The target was chloramphenicol acetyltransferase from Bacteroidota, a member of an enzyme family that inactivates the antibiotic chloramphenicol. Its site spanned helices, strands and loops, mixing hydrophobic patches with serines and exposed backbone groups.

Target sequence: MKEFDVENWNRNAQYQFFKTYEDPFFNITANLDITNLYKYCKQNDFSFSLACLYISLKCANEITEFKLRLKNDKVYVFETVNIGSTVLNDDFTFSFCDFEFQKTMAEFDAKGKIVLENHKNGIVFNAQEDQLGIIHCSTIPWVSFTGFKHARKGDEGLQGIPKLVFGKIFTENEEKRIPFSVEVHHALMDGYHVGLLYDKMQKFIDELV

Starting sequence of the 69-residue minibinder: SMTVAQRRSWYKAEMFRLMDRLWDAQAEGGEDGEAEAERLQRELMELMEDFRDYSLENGDEEGLAYLAQ

Modelled complex:
């Protein structure tokens, strides 16, 4: 990671304002139309779950603000972030089922299936990787939610790791939709950047052939 | 015999596998898809409960934290 130039950042004033908040997180929750994604995954024998992870990861890597992190009163930027369903404990970070960024969905699917097979066989992966260079993603398959709020312990999330959640798939007007929740640190981005993530993801899905 | 950490990894992989099948059934839809989704949802809940019980019995706070997300 590389120190980010806050002084020349057009959001410097917003950064200074929000970095002192005790609860600086905001959430946007909306649906994605995954009809084409589901068809594409069936046609190519790809995991739909890995595809959802990939699309969110790829599009987040295209938005600088999703790669910003707070550490020791400084802002850092990652060139590339990975994705995983990890939980940060009080005094240390650990990671299971982390998936590295790949240039293509096919490559991500193939390598992701290897990661899952290793976990199924009890291979523990606790390598010392940069725990800030990750996006957290989880699933709540019980409900097609219209709003969401993460429970947080202590200083959890104050380093600015984005939290993504996918919900229960449902059908509306013959289209397959999935709830998608994005919860982020307001010192690092605004609703505009979250909107960009939604737009990039939906465009990527719609262009799959 | 797996260690606690190895068993936790196993639970995570199995939950992911069941989640993938559950989402597939939800996306398929219809009467058959809804019935399959209901069955898979029960199976996933049972696995999560088993994982929770295992984590409590072994003092595995990492397992409990994973289930809380």
């Amino acid at each position: 990671m590389k120190e980010f130039d806050v002084e020349n950042w057009n959001r410097n004033a917003q950064y200074q304002f929000f970095k002192t908040y005790e609860d600086p997180f905001f959430n946007i929750t909306a649906n994605l139309d995954i009809t084409n994604l589901y068809k594409y995954c069936k046609q190519n024998d790809f995991s739909f779950s890995l595809a959802c992870l990939y699309i969110s990861l790829k599009c987040a890597n295209e938005i600088t603000e999703f790669k910003l992190r707070l550490k020791n009163d400084k802002v850092y930027v990652f060139e590339t972030v990975n994705i995983g369903s990890t939980v940060l404990n009080d005094d240390f970070t650990f990671s299971f089922c982390d998936f590295e960024f790949q240039k293509t969905m096919a490559e991500f699917d193939a390598k992701g299936k290897i990661v899952l097979e290793n976990h199924k066989n009890g291979i523990v992966f606790n390598a010392q990787e940069d725990q800030l260079g990750i996006i957290h993603c989880s699933t709540i398959p019980w409900v097609s939610f219209t709003g969401f709020k993460h429970a947080r312990k202590g200083d959890e999330g104050l380093q600015g790791i984005p939290k993504l959640v996918f919900g229960k798939i449902f059908t509306e007007n013959e289209e397959k939709r999935i709830p998608f929740s994005v919860e982020v640190h307001h010192a690092l981005m605004d609703g505009y950047h979250v909107g960009l993530l939604y737009d990039k993801m939906q465009k990527f899905i719609d262009e799959l052939v | 015999s797996m260690t606690v950490a190895q068993r936790r990894s196993w639970y995570k992989a199995e939950m992911f596998r069941l989640m993938d099948r559950l989402w597939d059934a939800q996306a398929e839809g219809g009467e058959d898809g809804e019935a399959e989704a209901e069955r898979l949802q029960r199976e996933l809940m049972e696995l999560m409960e088993d994982f929770r019980d295992y984590s409590l019995e072994n003092g595995d706070e990492e397992g409990l934290a994973y289930l809380a997300q």

All structures and binding outcomes here were predicted from modeled interfaces, not measured. The binder's first helix supplied most of the interface, flanked by contacts from its second and third. Each candidate was compared with the parent sequence, the best design up to that point. Three-letter names denote target residues unless marked as the binder's.

The first candidate changed aspartate 20 to lysine and glutamate 62 to lysine. The aspartate, on helix 1, had hydrogen-bonded to Ser47, Ser49 and the backbone of Phe48 and Ser49, while the glutamate, on helix 3, lay against Phe94. With both changes applied, predicted binding fell sharply. No reliable pose emerged. Lysine cannot accept hydrogen bonds as a carboxylate does, a plausible cause, though either change could have contributed.

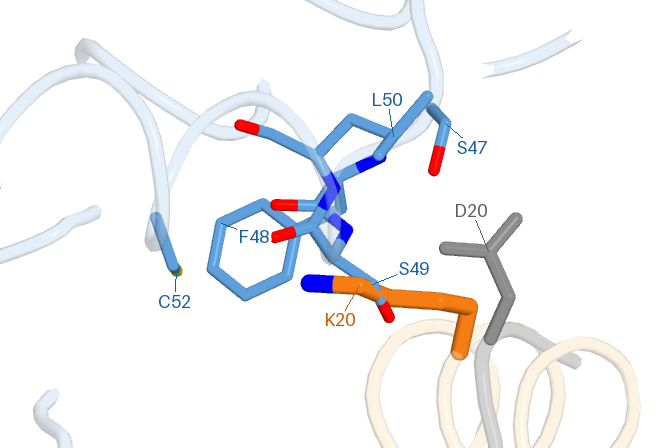
Aspartate 20 (gray) to lysine (orange), laid onto the parent's pose, with target Ser47, Phe48 and Ser49 in blue. Here and below, any dashes link polar atoms that lie close in one sampled model; only those that persist from model to model count as bonds in the text.

Next came alanine 13 to leucine and alanine 27 to valine, both on helix 1. The former had touched His119 and Lys120, the latter Tyr38, Ile169 and, through a backbone hydrogen bond, Lys176. According to the prediction, the pair made the binder worse at holding the target. Its placement was uncertain, so crowding by the larger side chains remained a guess.

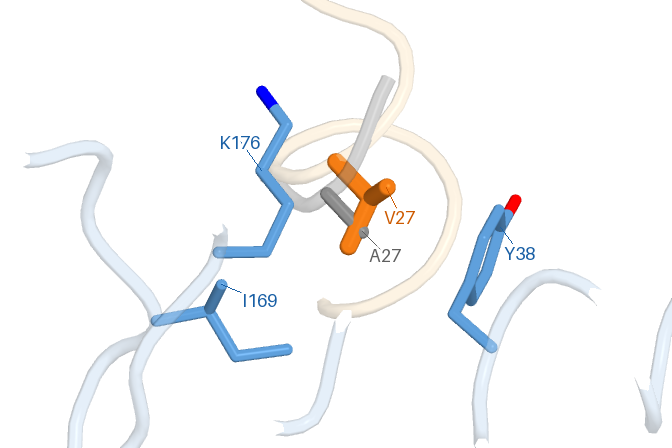
Alanine 27 to valine, beside target Tyr38, Ile169 and Lys176.

Changing aspartate 20 to valine replaced only the carboxylate bonded to Ser47, Phe48 and Ser49. The computed outcome was a greatly destabilized complex, without a dependable pose. Valine is compact and uncharged, so its failure suggested that the aspartate's hydrogen bonds themselves mattered.

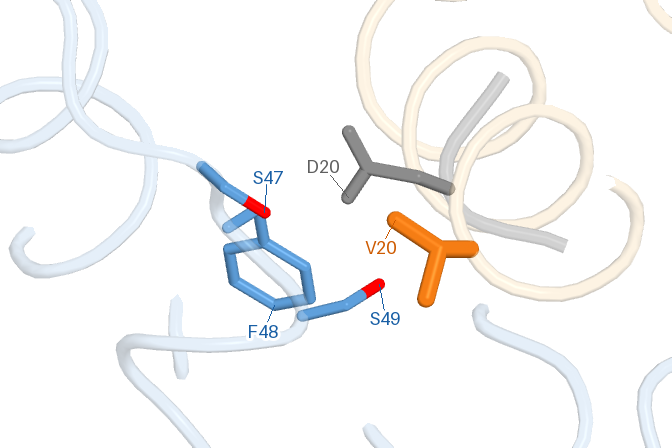
Aspartate 20 to valine, with target Ser47, Phe48 and Ser49.

Another candidate combined arginine 8 to glycine, on helix 1 against Phe96, with alanine 27 to methionine, against Tyr38 and Ile169. Relative to the parent sequence, the predicted association hardly moved, and the parent stayed. Glycine gave up Phe96, while methionine kept the alanine's contacts and added packing against Ile34 and Lys176. Gains and losses may have cancelled.

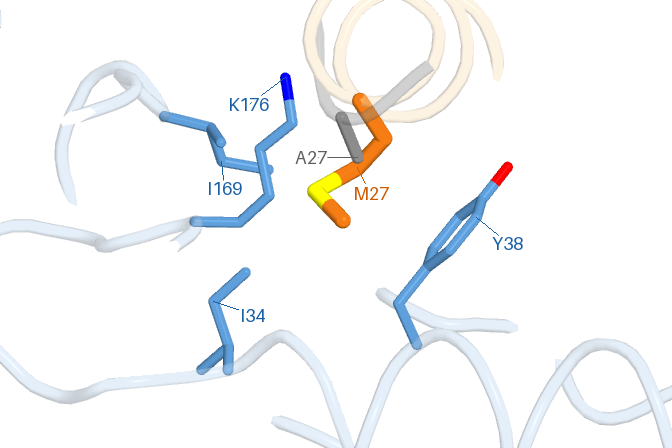
Alanine 27 to methionine, among target Ile34, Tyr38, Ile169 and Lys176.

Alanine 13 to lysine was paired with glutamate 14 to glutamine. The alanine had nestled against His119 and Lys120, and the glutamate only grazed Lys120. The model indicated a weaker interface and could not place the binder securely. Both candidates that enlarged position 13 had lost ground, hinting at limited room, although neither isolated that change.

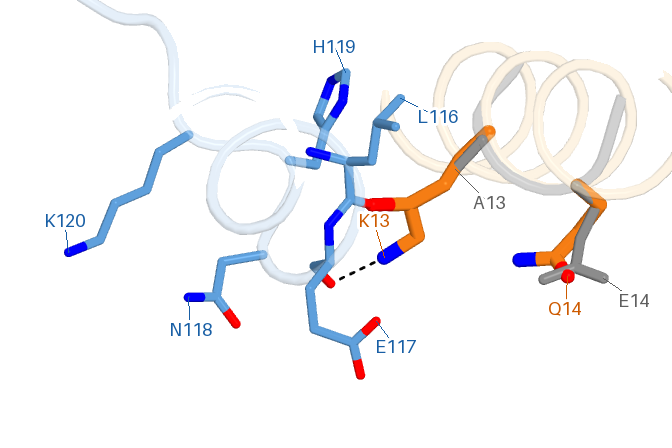
Alanine 13 to lysine and glutamate 14 to glutamine, near target His119 and Lys120.

Glutamate 14 to tryptophan put a large ring at that glancing contact with Lys120. With this change, predicted binding stayed about flat, and the parent was retained. Tryptophan rested against Lys120, but contacts with Cys97 and Phe94 disappeared elsewhere. This edge position apparently accepted bulk without profiting from it.

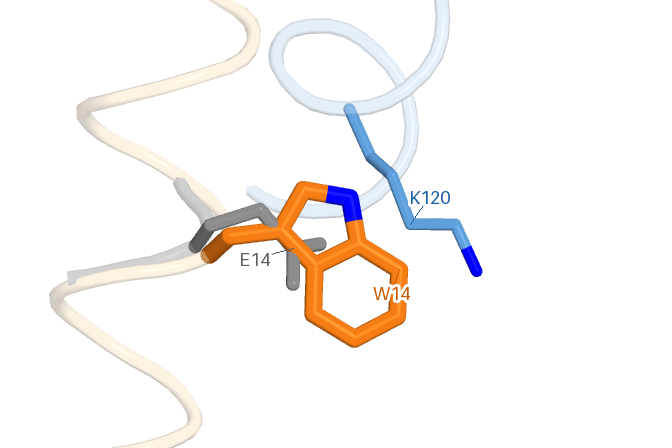
Glutamate 14 to tryptophan, beside target Lys120.

The next changes were serine 9 to threonine and phenylalanine 16 to serine, both on helix 1. The serine had touched His119, and the phenylalanine filled a pocket lined by Ser49, Leu50, Leu53, Phe99 and Leu116. The prediction made this binder far worse at holding the target, with no trustworthy pose. Emptying a largely hydrophobic pocket was the likelier cause, though threonine was not tested alone.

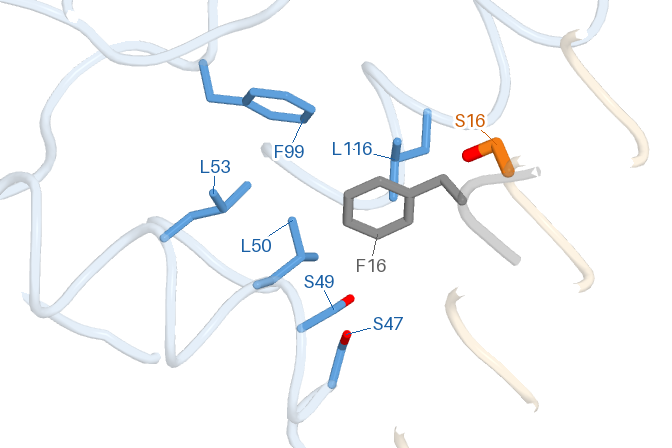
Phenylalanine 16 to serine, with target Leu50, Leu53, Phe99 and Leu116.

Phenylalanine 16 to tyrosine, in the same pocket, came with glutamine 69 to leucine, at the binder's tail against Ser85 and Val87. The computed outcome was a complex of similar stability, and neither change was kept. Tyrosine retained only Leu116 of the old partners but hydrogen-bonded to Ser85, while leucine moved to Ser138, Ile140 and Phe148. These new contacts perhaps offset the lost packing.

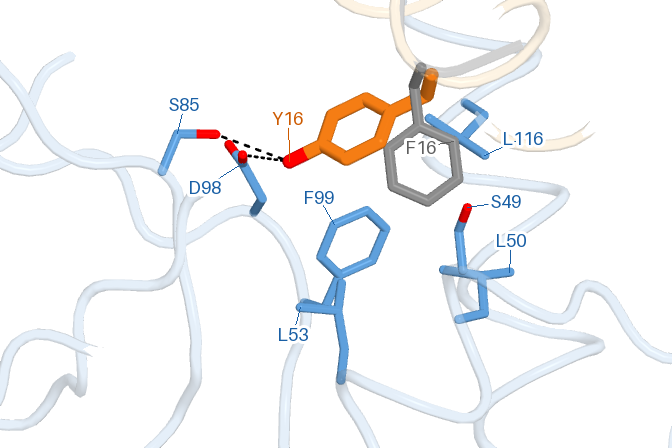
Phenylalanine 16 to tyrosine, with target Ser85, Phe99 and Leu116.

Glutamate 62 to leucine altered the helix 3 residue lying on Phe94. Relative to the parent sequence, it strengthened the predicted association and was carried forward. Leucine settled against Phe96, and the binder's Ser9 gained a hydrogen bond to the backbone of Ile123. An aromatic surface probably suited leucine better than a carboxylate, which is costly to strip of water.

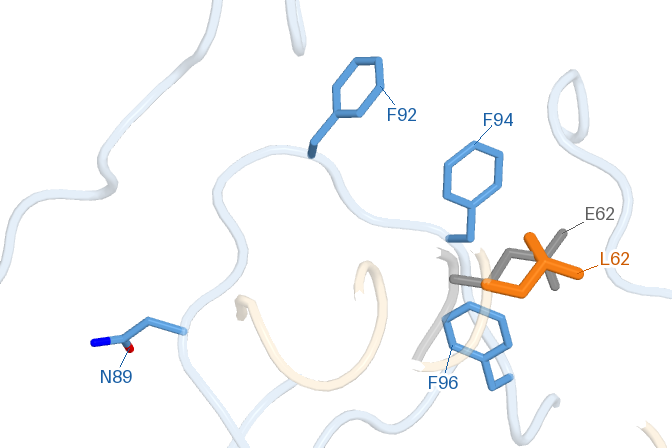
Glutamate 62 to leucine, near target Phe94 and Phe96.

On this parent came methionine 15 to glutamine and aspartate 24 to glutamine, both on helix 1. The methionine had no lasting target contact, whereas the aspartate hydrogen-bonded to Tyr38 and formed a salt bridge with Lys42. The model indicated a stronger interface, and both changes were kept. Glutamine 15 found no steady partner and glutamine 24 merely brushed Tyr38, so the local contacts did not explain the gain. Elsewhere, the binder's Lys12 traded Phe96 for a salt bridge with Asp98.

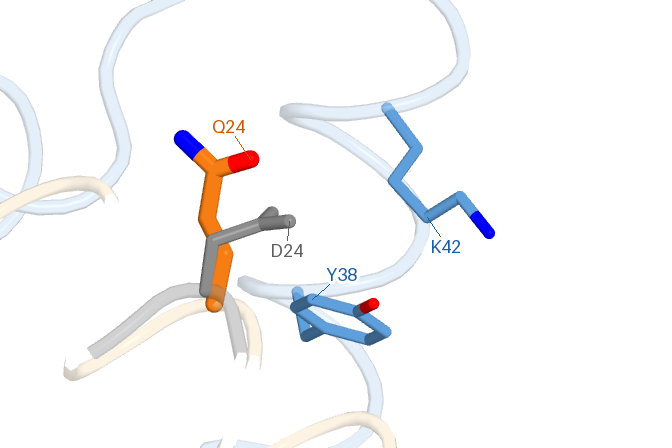
Aspartate 24 to glutamine, with target Tyr38 and Lys42.

Arginine 17 to threonine was tried with leucine 22 to serine, again on helix 1. The arginine lacked a consistent target partner, and the leucine leaned on Pro141. With both applied, predicted binding dropped steeply. Threonine hydrogen-bonded to Lys120, but serine let go of Pro141, and the Asp98 salt bridge vanished. Losing nonpolar cover over the proline may have been costly, as may removing the arginine.

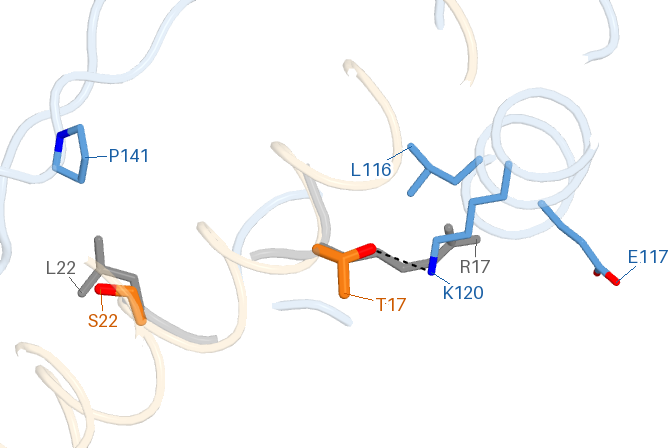
Arginine 17 to threonine and leucine 22 to serine, with target Lys120 and Pro141.

Lysine 12 to glutamate reversed the charge of the helix 1 residue paired with Asp98. According to the prediction, the binder became worse at holding the target. Glutamate lay against Phe96 and Cys97 instead, probably a poor setting for a negative charge with Asp98 nearby.

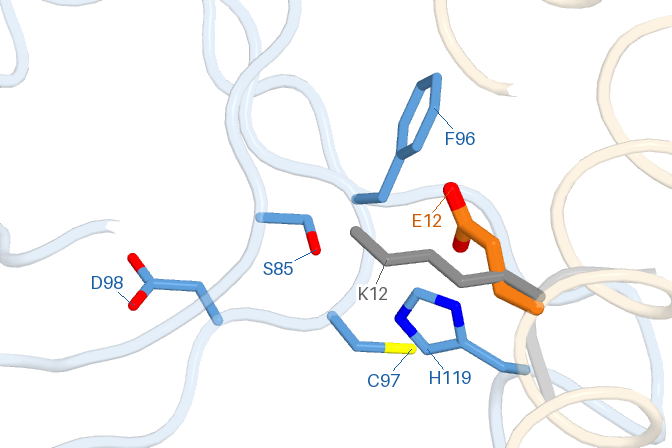
Lysine 12 to glutamate, beside target Phe96, Cys97 and Asp98.

Phenylalanine 16 to isoleucine, in the hydrophobic pocket, accompanied leucine 44 to asparagine, on helix 2 against Trp142. The computed outcome was a much less stable complex. Isoleucine reached Phe99 and Leu116 but no longer Ser49, Leu50 or Leu53, and asparagine only skimmed Pro141 and Trp142. Poorer packing at either place could have been responsible.

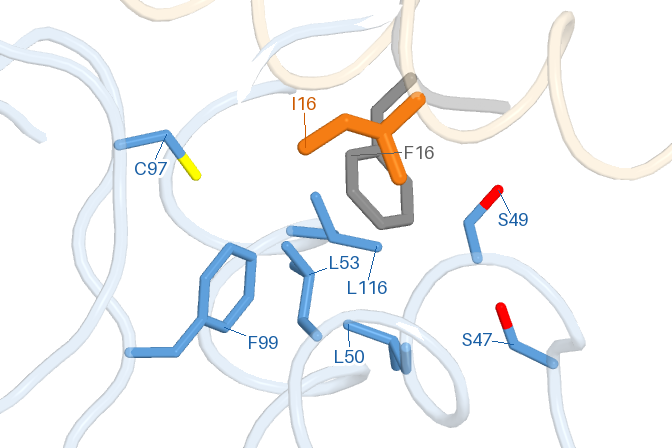
Phenylalanine 16 to isoleucine, among target Leu50, Leu53, Phe99 and Leu116.

Arginine 17 to phenylalanine revisited a position with no regular target contact. Relative to the parent sequence, the predicted association weakened. The ring met Leu116, but the binder's Ala13 lost that same partner and the Asp98 salt bridge broke. Both candidates replacing this arginine lost that bridge, so it may have supported the interface indirectly.

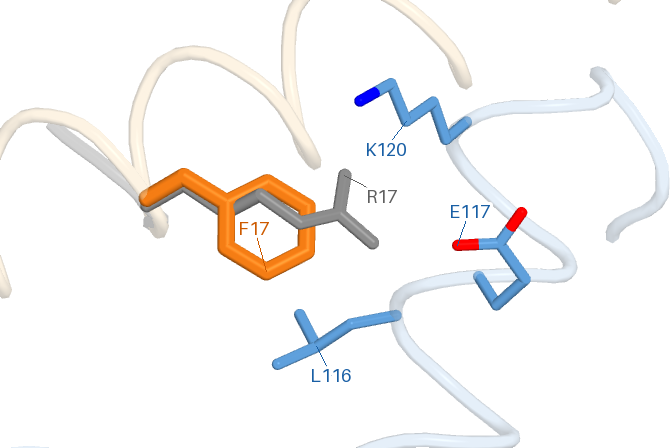
Arginine 17 to phenylalanine, near target Leu116, Glu117 and Lys120.

Lysine 12 to isoleucine replaced the partner of Asp98 with a nonpolar side chain. The model indicated a stronger interface, and this candidate became the parent. Isoleucine fitted against Phe96, Cys97 and His119, and the binder's Leu62 picked up Phe94. Since glutamate had reached much the same patch and fared worse, hydrophobic character seemed to be what counted, outweighing the salt bridge.

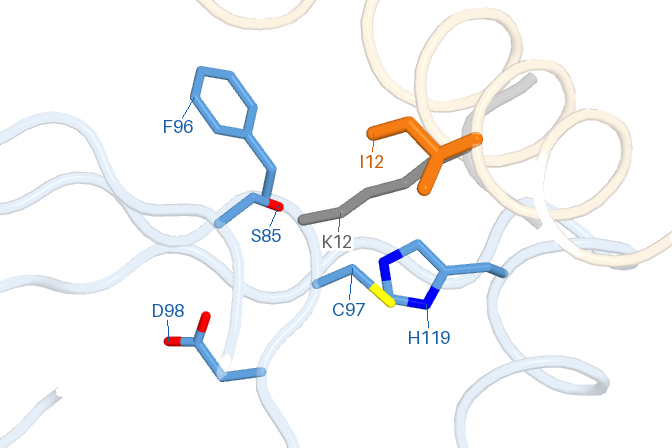
Lysine 12 to isoleucine, with target Phe96, Cys97 and His119.

Methionine 19 to aspartate was combined with tryptophan 23 to tyrosine on helix 1. The methionine had touched Thr139 and Pro141, while the tryptophan sat among Phe48, Ser49, Thr139, Phe166, Ile169 and Ile178, hydrogen-bonded to the Gly167 backbone. With both applied, predicted binding went up, and they were kept. Aspartate hydrogen-bonded to Thr139, and tyrosine preserved much of the packing while bonding to the backbones of both Phe166 and Gly167. Better-matched polar groups probably helped, though neither change could be credited alone.

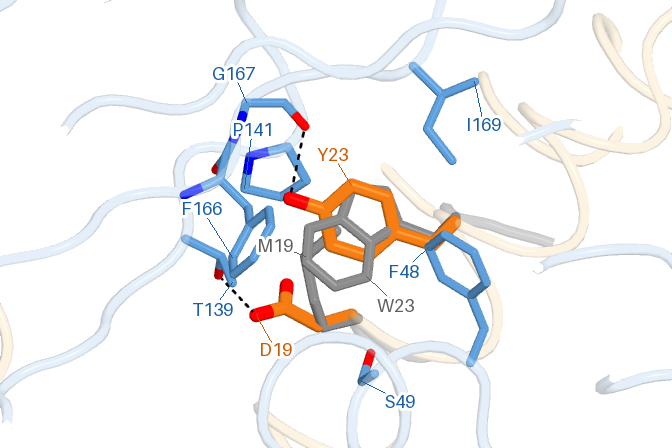
Methionine 19 to aspartate and tryptophan 23 to tyrosine, with target Thr139, Phe166 and Gly167.

That candidate was the best overall, with a confidently modeled interface and far better predicted binding than the start. This binder carried Ile12, Gln15, Asp19, Tyr23, Gln24 and Leu62.

Final sequence: SMTVAQRRSWYIAEQFRLDDRLYQAQAEGGEDGEAEAERLQRELMELMEDFRDYSLENGDELGLAYLAQ

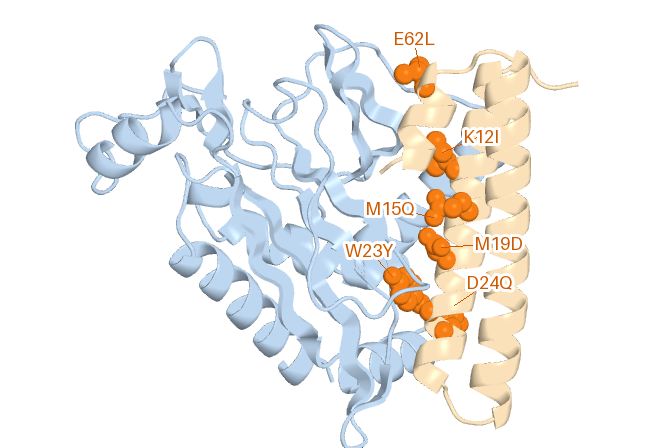
The final complex, with the target pale blue, the binder pale orange and the changed side chains as orange spheres.

Overall, the predictions favored a binder anchored through helix 1, with an aromatic ring at position 16, aspartate at 20 for the serines and backbone of the Ser47 to Ser49 segment, and a hydrogen-bonding aromatic at 23, best seen as tyrosine alongside aspartate 19. They preferred aliphatic side chains at 12 and 62, around Phe96. The best design also kept leucine 22 on Pro141 and the largely nonpolar face of helix 2 on Trp142. The predictions argued against valine or lysine at 20, glutamate at 12 and phenylalanine at 17. Paired changes warned, less conclusively, against enlarging alanine 13, removing the ring at 16, or putting small polar residues at 22 and 44.